Nanobody design against Campylobacter fetus DUF3310

The target is a Campylobacter fetus protein of unknown function (DUF3310), or possibly one domain of it.

Target sequence: MNKALKYQVGGNHYQSMGMQPIELINLIDLNYNLGNVVKYIVRYPNKNGLEDLKKARHYIEFEKQYRTHKKSDPKKVSHIWEDFFNSNTSLNDFQLETLAYIKIYAVTGSESEKGLDNALECISKFLSNQSSF

Starting nanobody, numbered sequentially along the chain: EVQLVESGGGLVQPGGSLRLSCTASGMIVFILRMGWYRQAPGNQRELAATITSNGRTNYADSVKGRFTISRDKNTVYLQMNSLKPEDTAVYYCHLWYLSSSDRVEDYWGQGTQVTVSS

Predicted structure:
Amino acid sequence: MNKALKYQVGGNHYQSMGMQPIELINLIDLNYNLGNVVKYIVRYPNKNGLEDLKKARHYIEFEKQYRTHKKSDPKKVSHIWEDFFNSNTSLNDFQLETLAYIKIYAVTGSESEKGLDNALECISKFLSNQSSF
Amino acid sequence: EVQLVESGGGLVQPGGSLRLSCTASGMIVFILRMGWYRQAPGNQRELAATITSNGRTNYADSVKGRFTISRDKNTVYLQMNSLKPEDTAVYYCHLWYLSSSDRVEDYWGQGTQVTVSS
Repeated sequence: MNKALKYQVGGNHYQSMGMQPIELINLIDLNYNLGNVVKYIVRYPNKNGLEDLKKARHYIEFEKQYRTHKKSDPKKVSHIWEDFFNSNTSLNDFQLETLAYIKIYAVTGSESEKGLDNALECISKFLSNQSSF
Repeated sequence: EVQLVESGGGLVQPGGSLRLSCTASGMIVFILRMGWYRQAPGNQRELAATITSNGRTNYADSVKGRFTISRDKNTVYLQMNSLKPEDTAVYYCHLWYLSSSDRVEDYWGQGTQVTVSS
């Protein structure tokens, strides 16, 4: 079955599908840990929900433990992060805030864990609010 | 330090139009959301319109179809058409942003009066 007709009939729904985490990872050379963090934060509403957020938290802890990420040249990668955000119009406020913290860690380097700590706080707070009435 | 410069308010007759603008400047790492909240006398501050860094817009039901929010970098615009007396309020620009201290923070403008009256 040729999906080209569905793509054209589907209109903006298919054209608005954003840059995938794997594309971001390859364009800016995110390490394994940060790549998984981005993947799980992006997909949680449409895949495994809160379990994906627990996985994202796990990989943030791994990055804190091993500190393997090399800092990026902010000028070179800033446009790619902006394109990622701009093309993913369905991200909610929690995803935006949490990914902004991951971005600052990835761009400014691993000299400080503030970005990772703030992302952990966002995830933990969000998980706590979802489990309460 | 962060600054918000607001403009565009005033007095208009019912059915008229106004365009608000708000420019954010200062030590801003990343803008997550900007927009406008409004407060009429005796009421709580309520959403009018917001736009996120990824272009997602949100409107109060009472303004949907009449107000249009847009963003150009650090400036947000609110085009207000078909204004009604119930749109009379102080309109506050709101900035939700990642600061240079690596914290997501809120910042509020001083507010701009919009009065819709014959």

All structures and binding effects here come from computation rather than measurement.

Round 1. With N54T, the binder is predicted to bind the target less tightly. In CDR2, N54 hydrogen-bonds to the backbone of target loop residues N88 and T89 and rests against T89 and L96. The variant has no reliable pose, but threonine's shorter, branched side chain probably cannot reproduce the amide's bonds. The starting design remains the parent sequence.

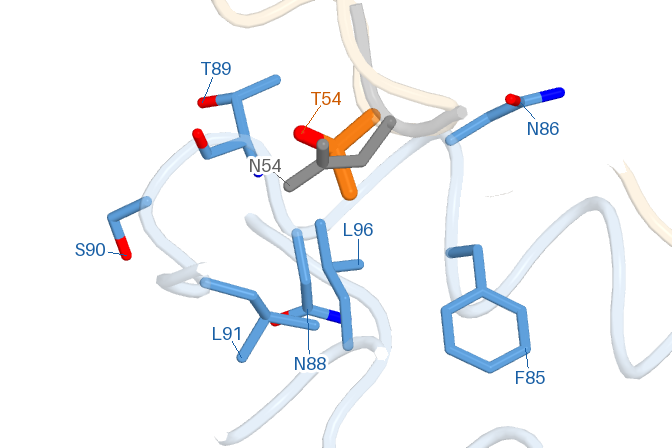
N54T near target N88, T89 and L96, with the old side chain in gray, the new one in orange and target residues in blue. The close-ups each come from a single predicted structure, whose polar contacts are dashed; some don't hold up in repeat predictions, and the text doesn't count them.

Round 2. Assuming the binder acquires S101I, the modelled complex is about as stable as before. This CDR3 position only grazes target K114, whether serine or isoleucine, so the added hydrocarbon seems to have little to rest on. Elsewhere, binder N54 gains packing on target N88 and binder D102 on target I104, while binder R103 stops packing on target N118. The change is not kept.

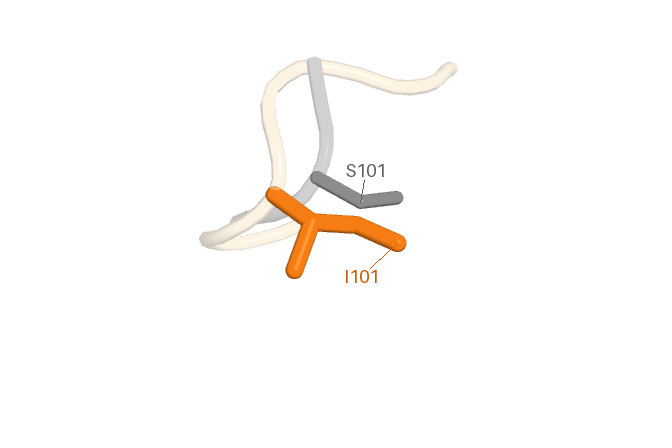
S101I, with no target residue close enough to be drawn.

Round 3. N54W is predicted to reduce affinity. It replaces the small amide that bonds to the backbone of target N88 and T89 with a bulky indole. No dependable pose emerges, though a poor fit to that loop's backbone is a likely cause. The parent sequence keeps N54.

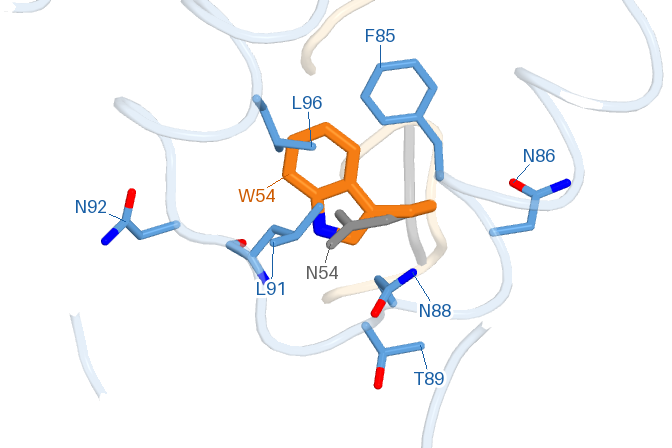
N54W laid onto the parent sequence's pose, near target F85, N88, T89 and L96.

Round 4. Computed affinity after R33F stands far below that of the parent sequence. R33 in CDR1 forms a salt bridge with D93 on a target helix, which an uncharged phenyl ring cannot do. The variant's placement is uncertain, but the size of the drop suggests that this charge pair is an anchor. R33 stays.

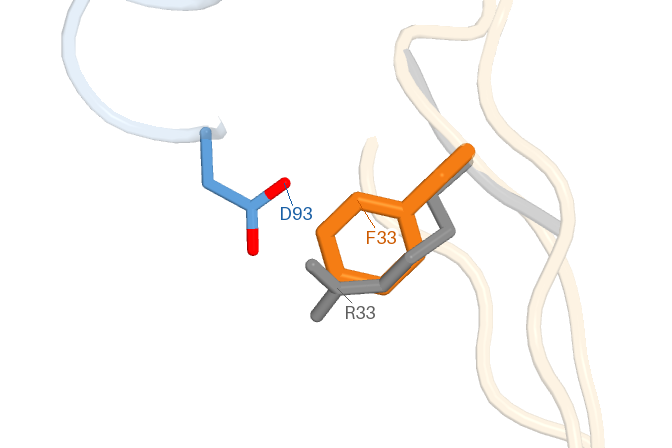
R33F beside target D93.

Round 5. With W96L, the binder is expected to hold the target less tightly. W96 in CDR3 lies against target D93 and E97. Leucine is also hydrophobic, but may be too small to cover the same stretch of helix. There is no trustworthy pose to check this against, and the change is dropped.

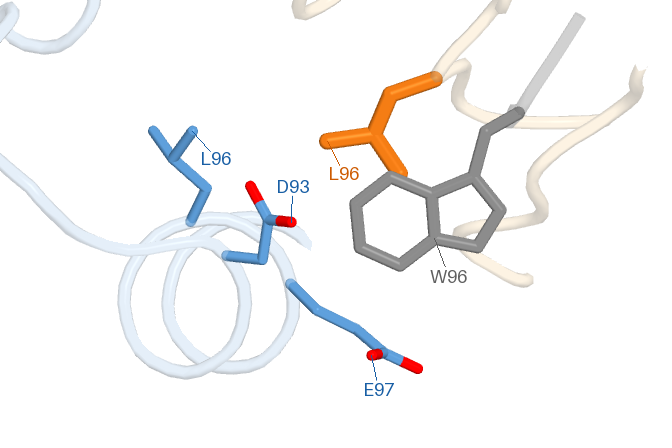
W96L near target D93, L96 and E97.

Round 6. If the binder acquires L32N, the predicted complex is much less stable. L32 in CDR1 packs against target L96 and E97. Asparagine is similar in size but polar, and presumably pays to shed its water beside a leucine that offers no hydrogen bond in return. The variant cannot be placed with confidence, and L32 is retained.

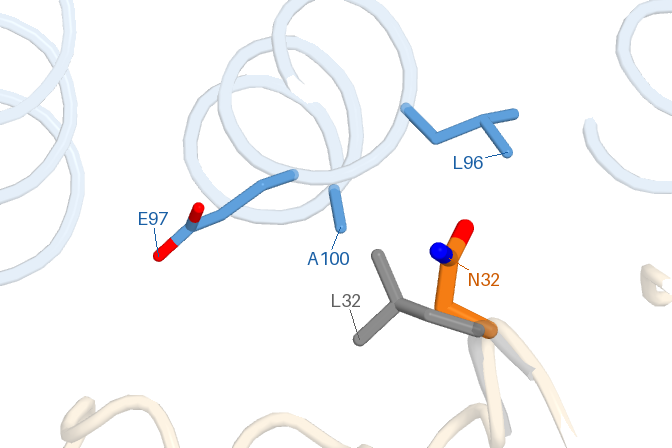
L32N laid onto the parent sequence's pose, near target L96, E97 and A100.

Round 7. L98I is predicted to enhance affinity greatly. Both isomers pack on target Y101 and I104 from CDR3, but the surrounding contacts shift. Binder F30 now reaches target K103, binder N54 meets target F85, and binder D102 makes a backbone hydrogen bond to target Y101. Binder W96 loses target E97, and binder R103 loses target N118. Isoleucine's earlier branch may seat the loop better, although the contacts alone do not explain so large a gain. This variant becomes the parent sequence.

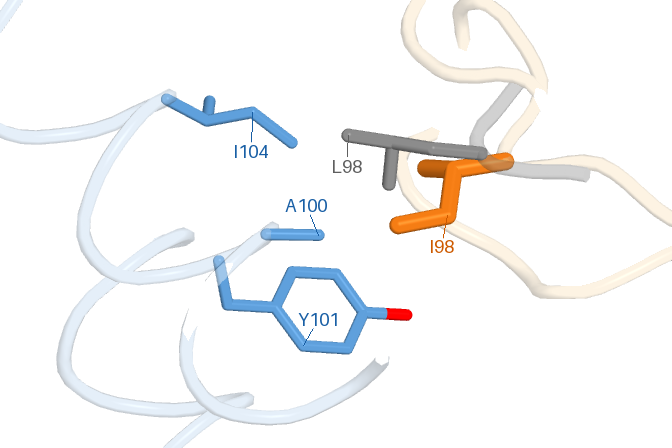
L98I against target A100, Y101 and I104.

Round 8. Modelled affinity after F30Y falls below that of the parent sequence. F30 in CDR1 sits among target F85, L96, A100 and K103, and tyrosine keeps only F85 and A100. The added hydroxyl appears to suit this largely nonpolar patch poorly. In CDR3, R103 gains a salt bridge to target E121, and a backbone bond to target Y101 passes from D102 to V104. The change is discarded.

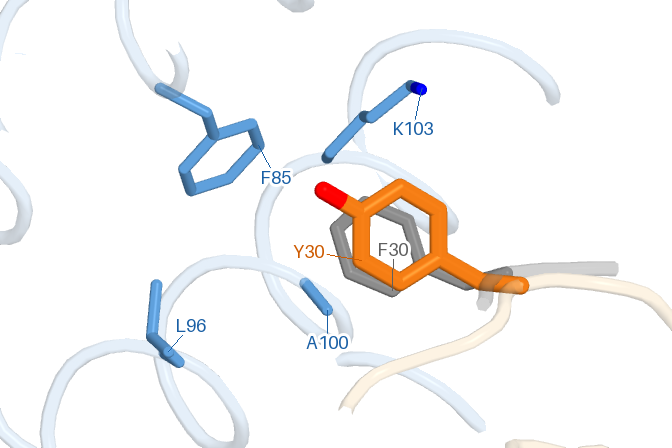
F30Y among target F85, L96, A100 and K103.

Round 9. With V104T, the binder is predicted to bind much more tightly. V104 in CDR3 only packs on target E97. Threonine keeps that packing, adds hydrogen bonds to target E97 and Y101, and also bonds to Y101 through the backbone. Binder W96 regains target E97, while binder D102 gives up its bond to Y101. Threonine has nearly valine's shape, so the gain probably comes from placing a hydroxyl beside polar partners without disturbing the fit. V104T joins L98I in the parent sequence.

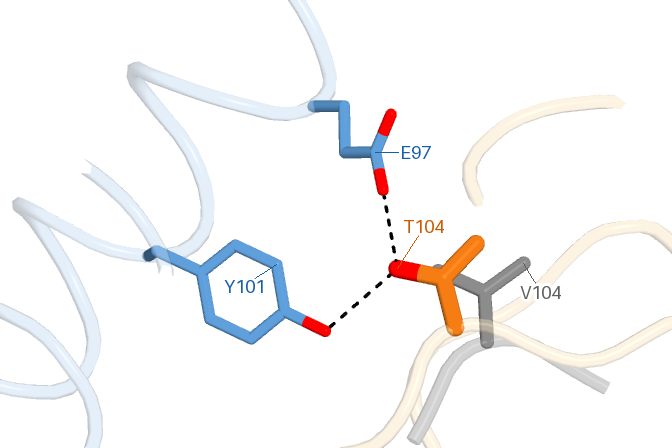
V104T beside target E97 and Y101.

Round 10. Should the binder acquire F30W, the complex is expected to be less stable. Tryptophan keeps target F85 and touches E82, but leaves A100 and K103. Binder T104 also loses a hydrogen bond to target Y101, though binder R103 picks up target N118 and E121. Together with F30Y, this suggests a site that fits phenylalanine and accommodates larger, more polar rings less well. F30 stays.

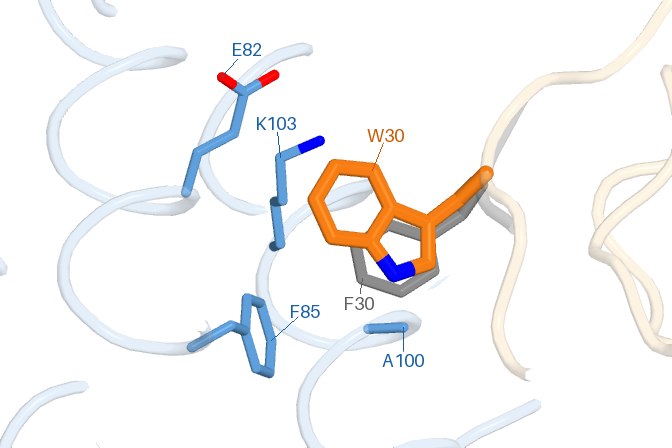
F30W near target E82, F85, A100 and K103.

Round 11. The prediction for N54L is strongly affinity-reducing. Leucine keeps the packing on target F85, T89 and L96 and adds L91, but cannot hydrogen-bond to the backbone of N88 and T89. Binder T52 also loses touch with target L96. Extra nonpolar contact seems a poor exchange for those bonds, and the parent sequence is unchanged.

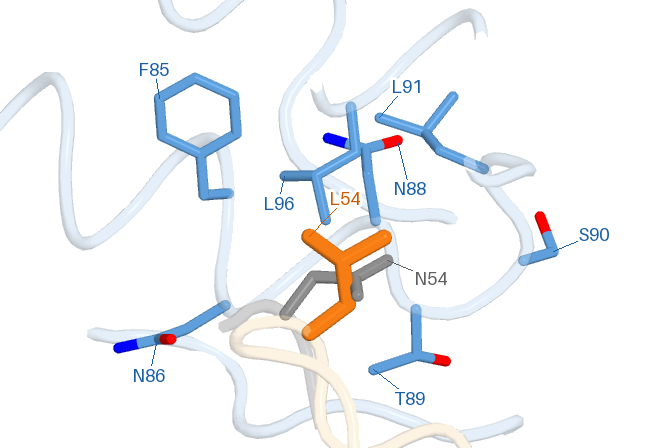
N54L near target F85, N88, T89, L91 and L96.

Round 12. Predicted affinity after N54F lies far below that of the parent sequence. A phenyl ring could in principle pack on target F85 and L96, as asparagine does, but has no polar group for the backbone of N88 and T89. No convincing pose is found, so that explanation remains an inference. The change is rejected.

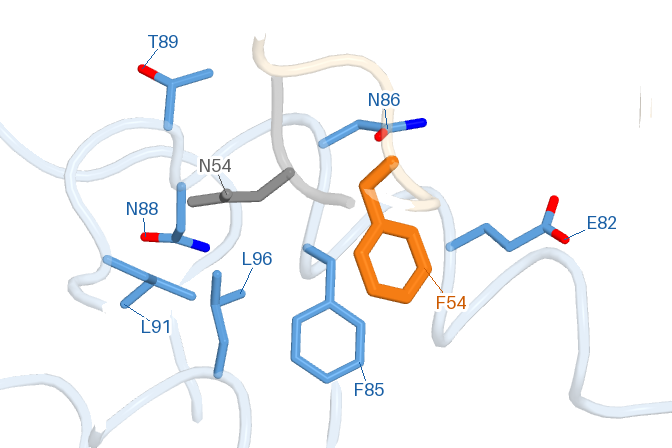
N54F near target F85, N88, T89 and L96.

Round 13. With D102L, the modelled binder grips the target more tightly. D102 in CDR3 packs on target K114, with no salt bridge, and bonds through its backbone to target N118. Leucine preserves both contacts and adds packing on target I104, while binder S101 gains a backbone hydrogen bond to K114. Despite the nearby positive charge, the site seems to favor a hydrocarbon that can meet I104 and the lysine's aliphatic stem. D102L is carried into the parent sequence.

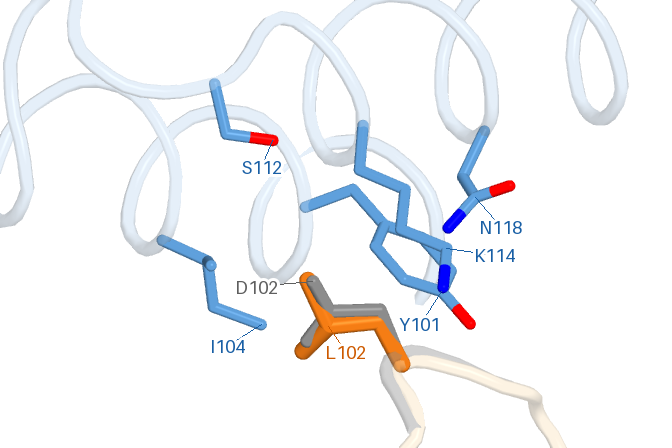
D102L among target I104, K114 and N118.

Round 14. Assuming the binder acquires T52G, the computed complex stays about as stable. T52 in CDR2 packs on target L96, whereas glycine makes no lasting contact. Its neighbors may compensate: binder N54 trades packing on target F85 for L96 and bonds to the backbone of L91, and binder R56 bonds to the backbone of target S90. The parent sequence keeps T52.

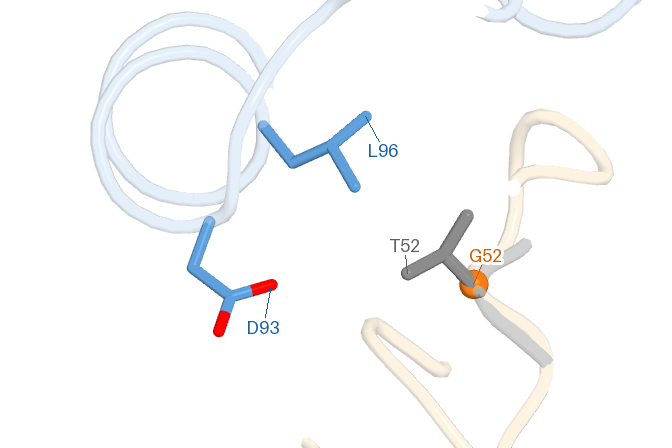
T52G near target D93 and L96.

Round 15. N54V is expected to reduce affinity. Valine packs on target F85 and T89 but forfeits the bonds to the backbone of N88 and T89, and binder R56 loses its bond to the backbone of target L91. Small, large, polar and nonpolar replacements have all fared worse here, which points to a need for asparagine's particular amide geometry. N54 stays.

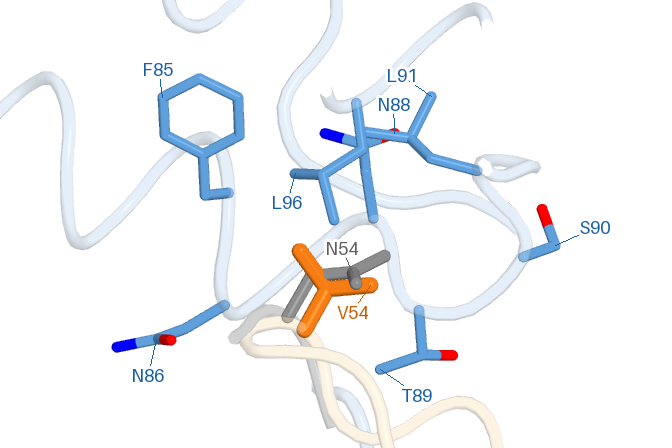
N54V near target F85, N88, T89 and L91.

Round 16. Computed affinity after I98T stands far below that of the parent sequence. Threonine still touches target I104 but loses Y101, and binder F30 slips off target K103. New packing of binder N54 on target L96 and binder T104 on target Y101 does not make up for it. Threonine branches as isoleucine does, so branching alone seems insufficient without the nonpolar bulk. The change is not kept.

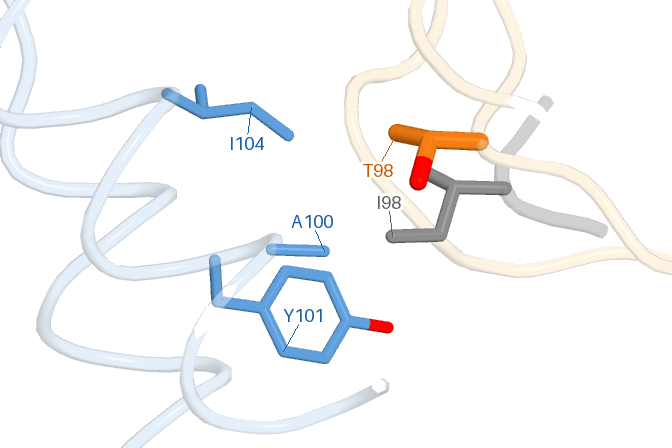
I98T against target A100, Y101 and I104.

The best design carries L98I, V104T and D102L, all in CDR3. It is predicted to bind far more tightly than the starting nanobody, and its interface is modelled with confidence.

Final sequence: EVQLVESGGGLVQPGGSLRLSCTASGMIVFILRMGWYRQAPGNQRELAATITSNGRTNYADSVKGRFTISRDKNTVYLQMNSLKPEDTAVYYCHLWYISSSLRTEDYWGQGTQVTVSS

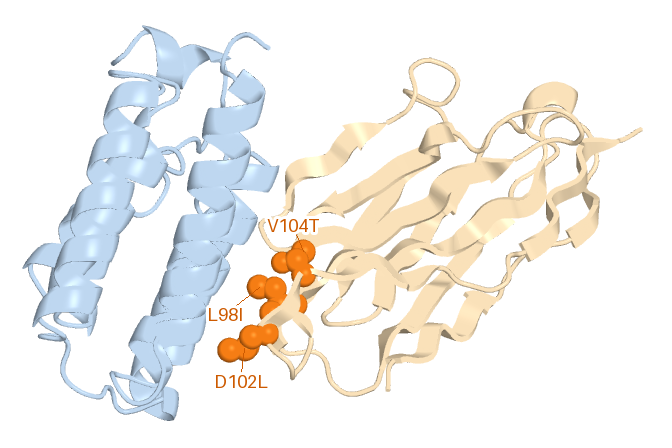
The whole final complex, with the target in pale blue, the binder in pale orange and the side chains that differ from the start as orange spheres.

Against this target, the predictions favor close nonpolar packing along the helical surface formed by F85, L96, A100, Y101 and I104. On the binder, that means phenylalanine at 30, leucine at 32, isoleucine at 98 and leucine at 102, with tryptophan at 96 covering target D93 and E97. Shape matters as well as hydrophobicity, since the two isomers at 98 differ greatly in predicted affinity.

They also favor polar groups where the target offers a specific partner: binder R33 for target D93, binder N54 for the backbone of target N88 and T89, and binder T104 for target E97 and Y101. Binder R56 also pairs with D93, but was never varied. Binder positions 52 and 101 tolerate the one change tried at each.

The changes to avoid, according to the predictions, are replacing N54, removing the charge at 33, enlarging the ring at 30, shrinking the side chain at 96, and putting polar residues at 32 or 98.